# A helical minibinder on the G domain of MnmE

The surface covered by this binder mixes serines, asparagines and charged side chains with small hydrophobic patches, spread over loops, strands and helices. It belongs to the TrmE-type G domain of the tRNA modification GTPase MnmE from Ruthia magnifica subsp. Calyptogena magnifica.

Target sequence: GLNVVIAGKPNAGKSSLLNALTQESSAIVTDIAGTTRDVLKETICVNGMPLNIIDTAGLHDSDDKIEKEGIKRAHFEIERADVVLMVFDAQDDKPDFSILPKNIDDQPLLLIKNKVDLISGAVKKEMINNIVQLSISAKHSKGMELLRKELSDIAG

Starting binder, 78 residues: NLEALLKEYKDKMKYYKKKMKILKKEIKEVEEELKHGHGEGYLRRRLNELENKYDEALYLYNYSKRRKEALEKAIAAQ

Predicted complex (target, then binder):
């Protein structure tokens, strides 16, 4: 299946996106014996297409989740991804690309401008510096069709 | 060991279910304060933080539940 890495700052609403994606599809648990100390990984099925979702906030042991070591592990997963979803809060003027590895240009990247409901923004697809940006409200399941279409287009 | 992992995910489910309840109460309290119209900037930032934490706890609860159920099936198949 397609390896999809979700990146973004803690308050960007990555969990809302993960909730929306996993609620729309049956999750398939494929690594039962694996440890739980790495990034969160699971496979979901979207329109018959298996997607391996990897959450780069990753070091979930109780509530401790963002560390420098986690950033290094996130970069490792990003370098191996088929597509990276860079999630940022619409209330921030721009995404913080500093959390991504310097070689991100080698990977397909989608910008996810989340929480557009908080700025009275529209759900839409646009091009920002030759990168597709999707404006969505994951908490309210608005714009998820745009995301599913882009993921399907990348999968071929 | 699959039994140890099963216990770990059961414990995580209990932890995140409790966390969701606490966060839901805090969210309701902030929503009531917002009705008064004072401190709106601070209260809206606080609400956003609480809602992010709630959505995270919800995801981690459901993730742990999915892994618990898969582990139960794997143990039963031994």
């Amino acid at each position: 299946g397609l390896n999809v890495v979700i990146a973004g700052k803690p308050n960007a609403g990555k969990s809302s996106l993960l909730n929306a994606l996993t609620q729309e599809s049956s999750a398939i648990v494929t690594d039962i014996a694996g440890t739980t100390r790495d990034v969160l990984k699971e496979t979901i099925c979207v329109n018959g297409m298996p997607l391996n979702i990897i959450d780069t906030a990753g070091l979930h042991d109780s509530d401790d989740k963002i560390e420098k070591e986690g950033i290094k592990r996130a970069h490792f997963e990003i370098e191996r991804a088929d597509v990276v979803l860079m999630v940022f809060d619409a209330q921030d003027d721009k995404p913080d690309f500093s959390i991504l590895p310097k070689n991100i240009d080698d990977q397909p990247l989608l910008l996810i401008k989340n929480k557009v409901d908080l700025i009275s923004g529209a759900v839409k697809k646009e091009m920002i510096n030759n990168i597709v940006q999707l404006s969505i409200s994951a908490k309210h399941s608005k714009g998820m069709e745009l995301l599913r279409k882009e993921l399907s287009d990348i999968a071929g | 060991n699959l039994e140890a992992l099963l216990k770990e995910y059961k414990d995580k489910m209990k932890y995140y279910k409790k966390k969701m309840k606490i966060l839901k109460k805090e969210i309701k309290e902030v929503e009531e304060e917002l009705k008064h119209g004072h401190g709106e900037g601070y209260l809206r930032r606080r609400l956003n933080e609480l809602e992010n934490k709630y959505d995270e706890a919800l995801y981690l609860y459901n993730y742990s539940k999915r892994r618990k159920e898969a582990l139960e099936k794997a143990i039963a198949a031994q």

All structures and binding effects here are computed estimates that await experimental confirmation.

The starting binder engages through its second helix. Its N48, N52 and D55 hydrogen-bond to a polar patch formed by target N11, S16, N19 and K115. Binder Y59 and Y63 rest against target L40, binder R66 pairs with target E42, and binder A70 and L71 cover target I32. Each mutant carries swaps in the binder and is compared with the incumbent, the best design so far.

## The middle of the second helix

The first mutant is K19W+Y63R. Binder K19, on the first helix, has no lasting target contact, while Y63 lies against target L40 and E42. The pair is predicted to be neutral, and the starting design stays. In a shifted pose, R63 forms a salt bridge with the target's D55, but binder Y59 loses target L40 and E42. The gains and losses may cancel.

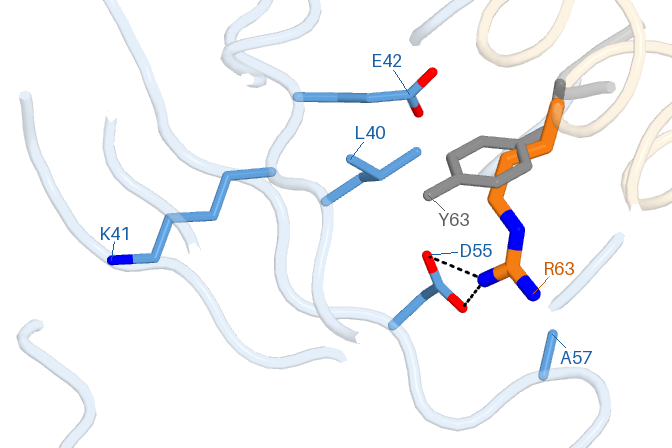
Y63R near target L40, E42 and D55, with the old side chain gray, the new one orange and target residues blue. These views use one predicted model apiece and draw its polar contacts as dashes; a bond that most other predictions lack is treated as absent in the text.

In Y15K+D55A+L58K, binder D55 starts out hydrogen-bonded to target S16 and, through its backbone, to target N19. L58 grazes that asparagine, and Y15 has no regular partner. Predicted affinity is essentially unchanged. A55 keeps only the backbone bond, and K15 forms salt bridges with target D61 and D63. Either the aspartate is dispensable or the new pairing compensates for it.

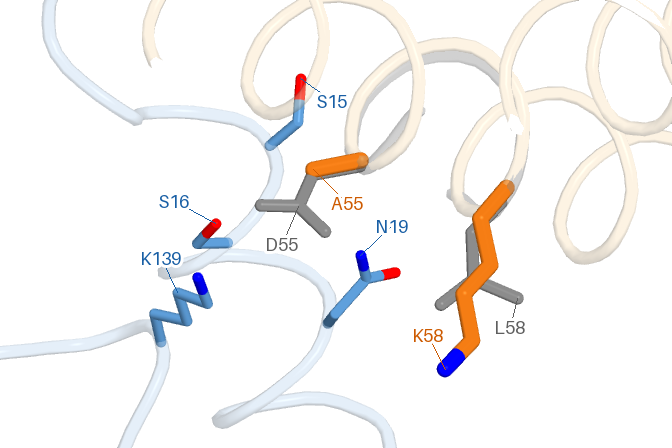
D55A and L58K beside target S15, S16, N19 and K139.

D55T+E56Q+Y63Q replaces the same aspartate, a glutamate that brushes target S15 and H60, and the tyrosine over target L40 and E42. Predicted affinity decreases sharply. No reliable pose emerges, so contacts cannot show which swap is responsible.

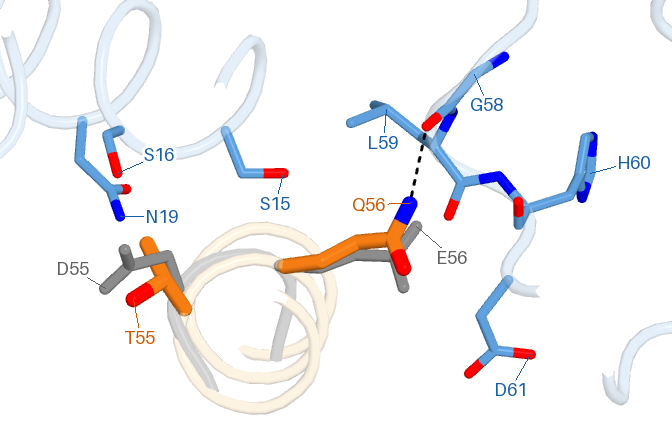
E56Q and D55T with target S15, S16, N19 and H60.

Y16H+N52Y+D55Y changes the unengaged Y16 and puts tyrosines where N52 bonds to target N11 and K115 and where binder D55 bonds to target S16. This mutant is a poorer predicted binder, and its placement is uncertain. Two large rings may fit badly into a patch that accommodates short side chains.

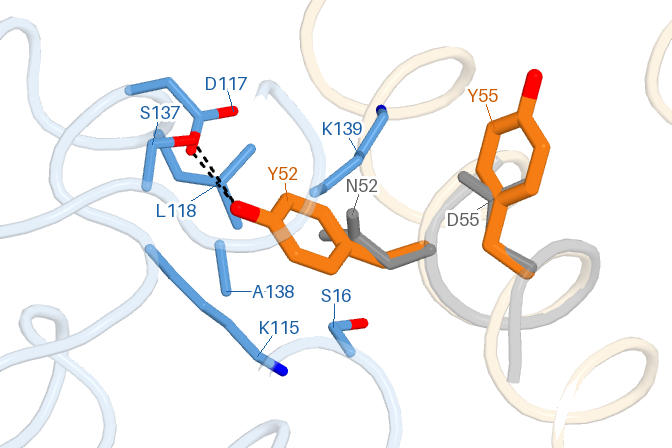
N52Y and D55Y with target S16, K115 and K139, the old binder overlaid on the new pose.

K19N+E56Y alters two lightly involved residues: K19 has no steady partner, and E56 only skims target S15 and H60. The combination is predicted to be damaging. It yields no dependable pose, and the sparse original contacts do not explain the loss.

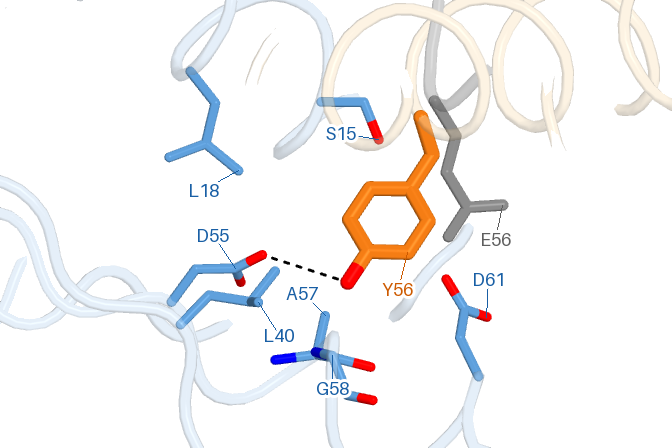
E56Y with target S15, L18, L40 and D61.

N52H+Y59S+R66H spans much of the helix. Besides the asparagine at target N11 and K115, it replaces Y59, which covers target L18 and L40 and bonds to E42, and R66, which meets target A27 and E42. The result is a far poorer predicted binder with no well-defined pose. Losing both aromatic packing and a salt bridge is a plausible cause, though the swaps cannot be separated.

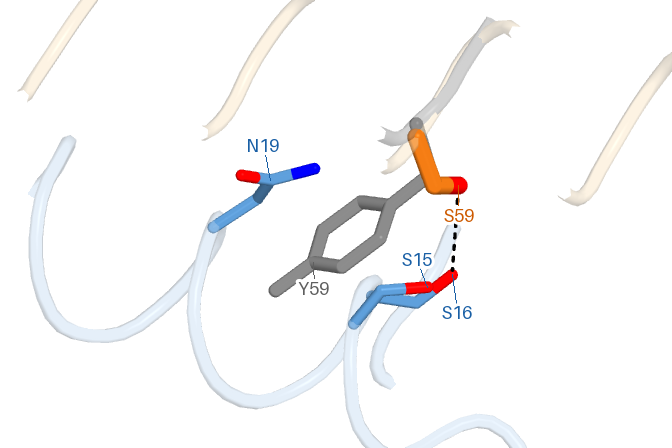
Y59S with target S15, S16 and N19, the old binder overlaid on the new pose.

## The polar patch and the far end of the second helix

N52E+D55S+R67T changes two residues bonded to the polar patch, along with R67, which touches target V29 and bonds to the backbone of target D31. The swaps are predicted to be tolerated, without displacing the incumbent. In a shifted pose, E52 forms a salt bridge with target K115, S55 preserves the aspartate's hydrogen bonds, and T67 meets target T30. Binder A70 leaves target V29 and I32, perhaps offsetting the added charge pairing.

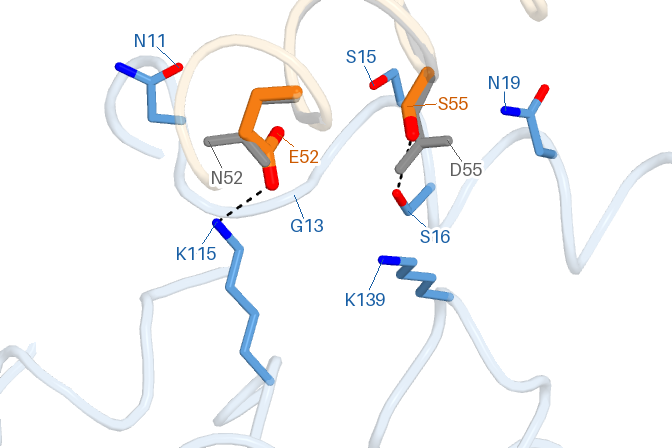
N52E and D55S among target N11, S16, N19 and K115.

N48D+R67H replaces that arginine again, together with the asparagine at position 48 that hydrogen-bonds to target K115. Predicted affinity increases, and both swaps are carried forward. D48 makes a salt bridge with the lysine, despite the like charge of target D89 nearby. H67 fits against target T30 and T35 and hydrogen-bonds to the latter, while binder Y63 gains a bond to the backbone of target K41. The charge pair, the compact ring or both could account for the gain.

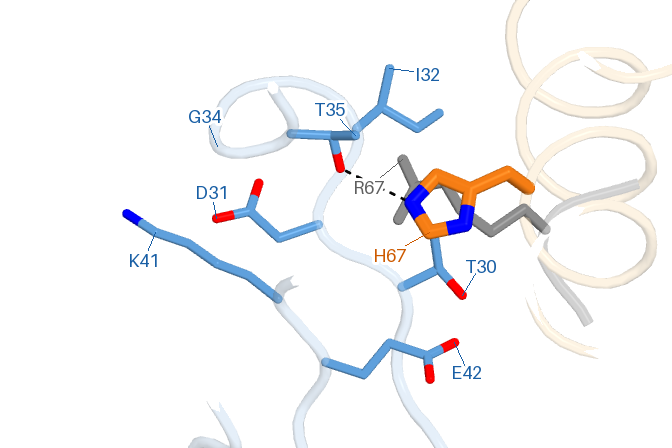
R67H among target T30, D31, I32 and T35.

In H36K+N52D, H36 has no persistent contact, and N52 in this incumbent simply rests on target N11. Predicted affinity holds level, and neither swap is kept. D52 retains that contact and adds a salt bridge to target K115, which may bring little because binder D48 already pairs with this lysine.

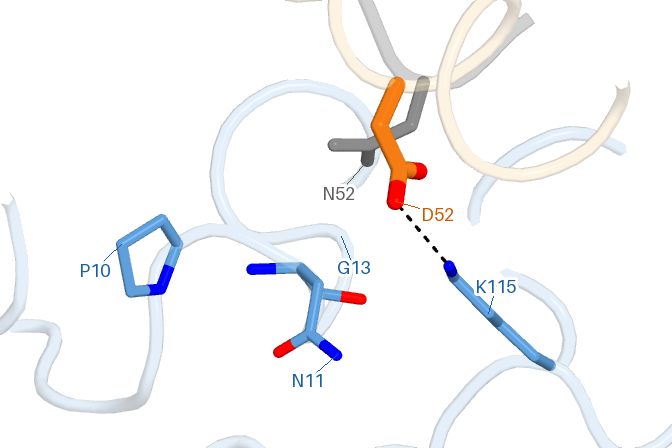
N52D beside target N11, G13 and K115.

E51D+E56T+R66N shortens three side chains. E51 leans on target K139, E56 grazes target S15, and R66 lies against target I28 while pairing with E42. The set is predicted to be strongly deleterious. The pose moves, with D51 still on target K139 and T56 bonded to target S15, but N66 scarcely reaches the surface. Binder Y63 also loses target K41 and E42. Weakened contact around that glutamate is a likely cause, although the other swaps may contribute.

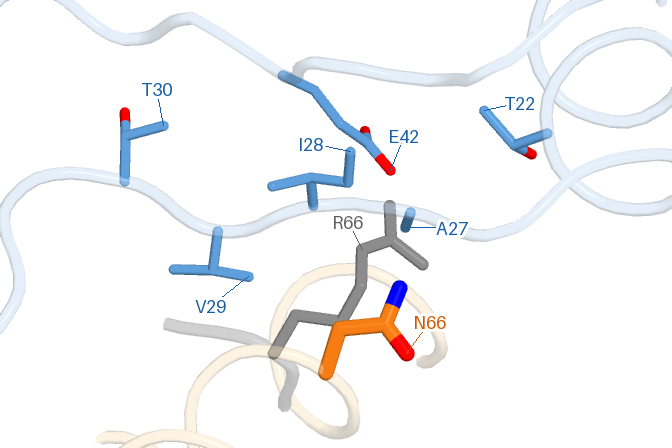
R66N near target A27, I28, V29 and E42.

D55A+A74M removes an aspartate that now pairs with target K139 as well as bonding to S16 and N19, and lengthens an alanine just in reach of target I32. This mutant is a better predicted binder and becomes the incumbent. A55 nestles against target S15 and S16 and keeps its backbone bond, binder L58 settles onto target N19, and M74 only brushes target I32. A methyl group may let the helix seat more closely, but D55A also appears in an earlier neutral mutant and cannot take sole credit.

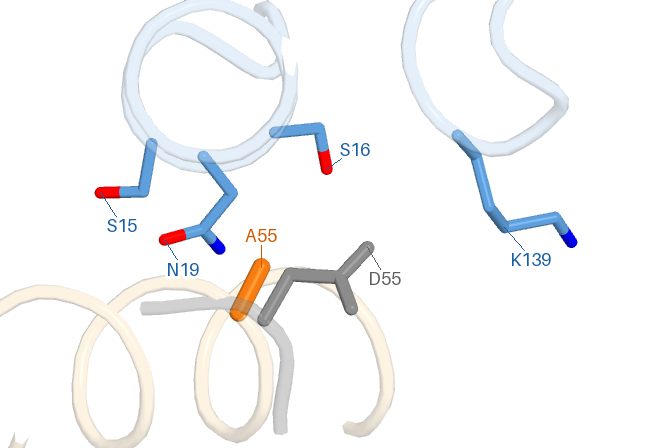
D55A with target S15, S16, N19 and K139.

## The first helix and the acidic loop

Y15K+E26Q changes two first-helix residues, neither in steady contact with the target. Predicted affinity decreases. K15 reaches target D63 in a salt bridge and Q26 remains unengaged, but the binder shifts, separating its A55 from target S16 and its Y63 from target T35. The new pairing seems to come at the expense of the second helix.

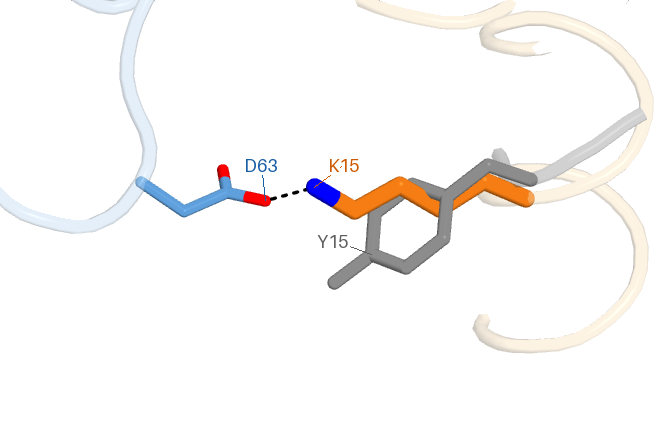
Y15K with target D63.

K12I+H38E also replaces residues without lasting contacts, one in the first helix and one in the binder's loop. The effect is predicted to be neutral, and the incumbent stands. I12 lies against target L59, binder E8 pairs with target R37, and E38 finds no partner. Lost contacts from binder N52 and A55 to the polar patch may balance these gains.

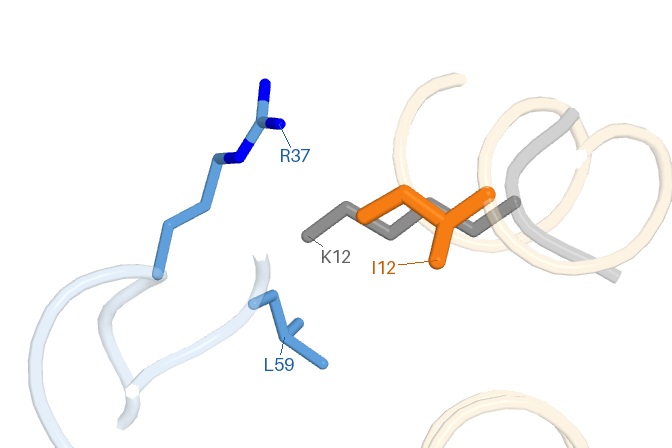
K12I near target R37 and L59.

L5M+K12I+Y15K combines swaps at the unengaged K12 and Y15 with one at L5, which lightly touches target I32. Together they are predicted to be beneficial, and all three are kept. M5 remains peripheral, I12 meets target L59, and K15 now forms its salt bridge with target D64. Binder E8 pairs with target R37, and binder Y16 bonds to the backbone of target D61, though some second-helix contacts lapse. Since neither K12I nor Y15K brings a gain in its earlier combinations, the two may cooperate to seat the first helix; a role for M5 is not excluded.

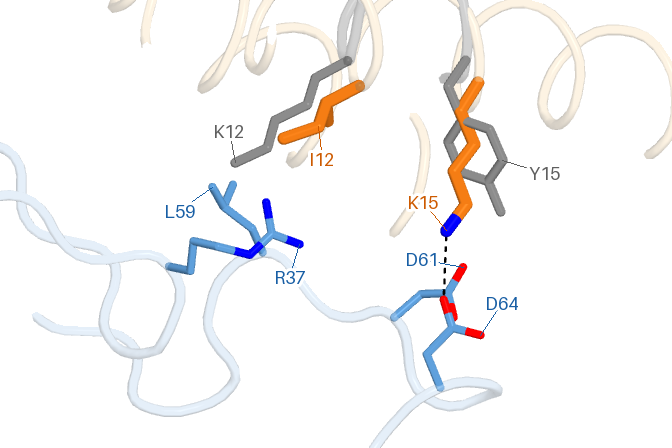
Y15K and K12I with target R37, L59, D61 and D64.

## The interface as a whole

The best design carries L5M+K12I+Y15K+N48D+D55A+R67H+A74M and is a far better predicted binder than the start, with a confidently modelled interface.

Final sequence: NLEAMLKEYKDIMKKYKKKMKILKKEIKEVEEELKHGHGEGYLRRRLDELENKYAEALYLYNYSKRHKEALEKMIAAQ

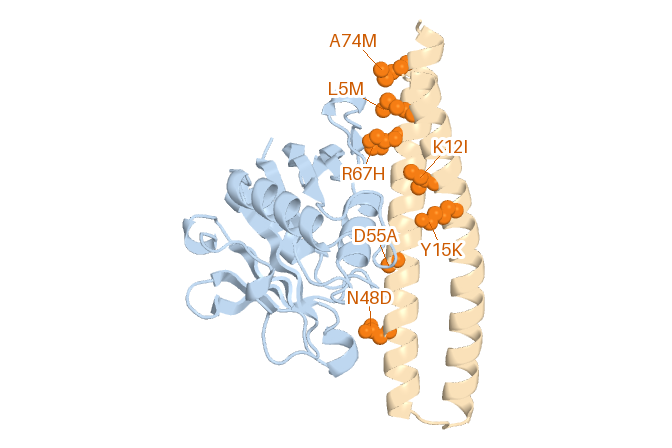
The final complex, with the target pale blue, the binder pale orange and side chains that differ from the start as orange spheres.

The predictions favor a second helix with aromatic side chains at binder positions 59 and 63 over target L40, and a long cation at 66 for target E42. On one side, they favor an acid at 48 for target K115, a modest polar or acidic residue at 52, and a small one at 55 against target S15 and S16. On the other, histidine at 67 meets target T30 and T35, and nonpolar residues at 70, 71 and 74 surround target I32. On the first helix, they favor a hydrophobic residue at 12 for target L59 together with lysines at 15 and 19 for the target's acidic D61, D63 and D64.

The predictions argue against shortening binder R66, stripping the ring from Y59, or placing rings at 52 and 55. Every mutant that replaces binder E56 also fares worse, and in the final model this residue hydrogen-bonds to target S62. Because all swaps come in combinations, each preference is an inference. A new salt bridge does not by itself ensure higher predicted affinity, particularly when existing contacts are lost as it forms.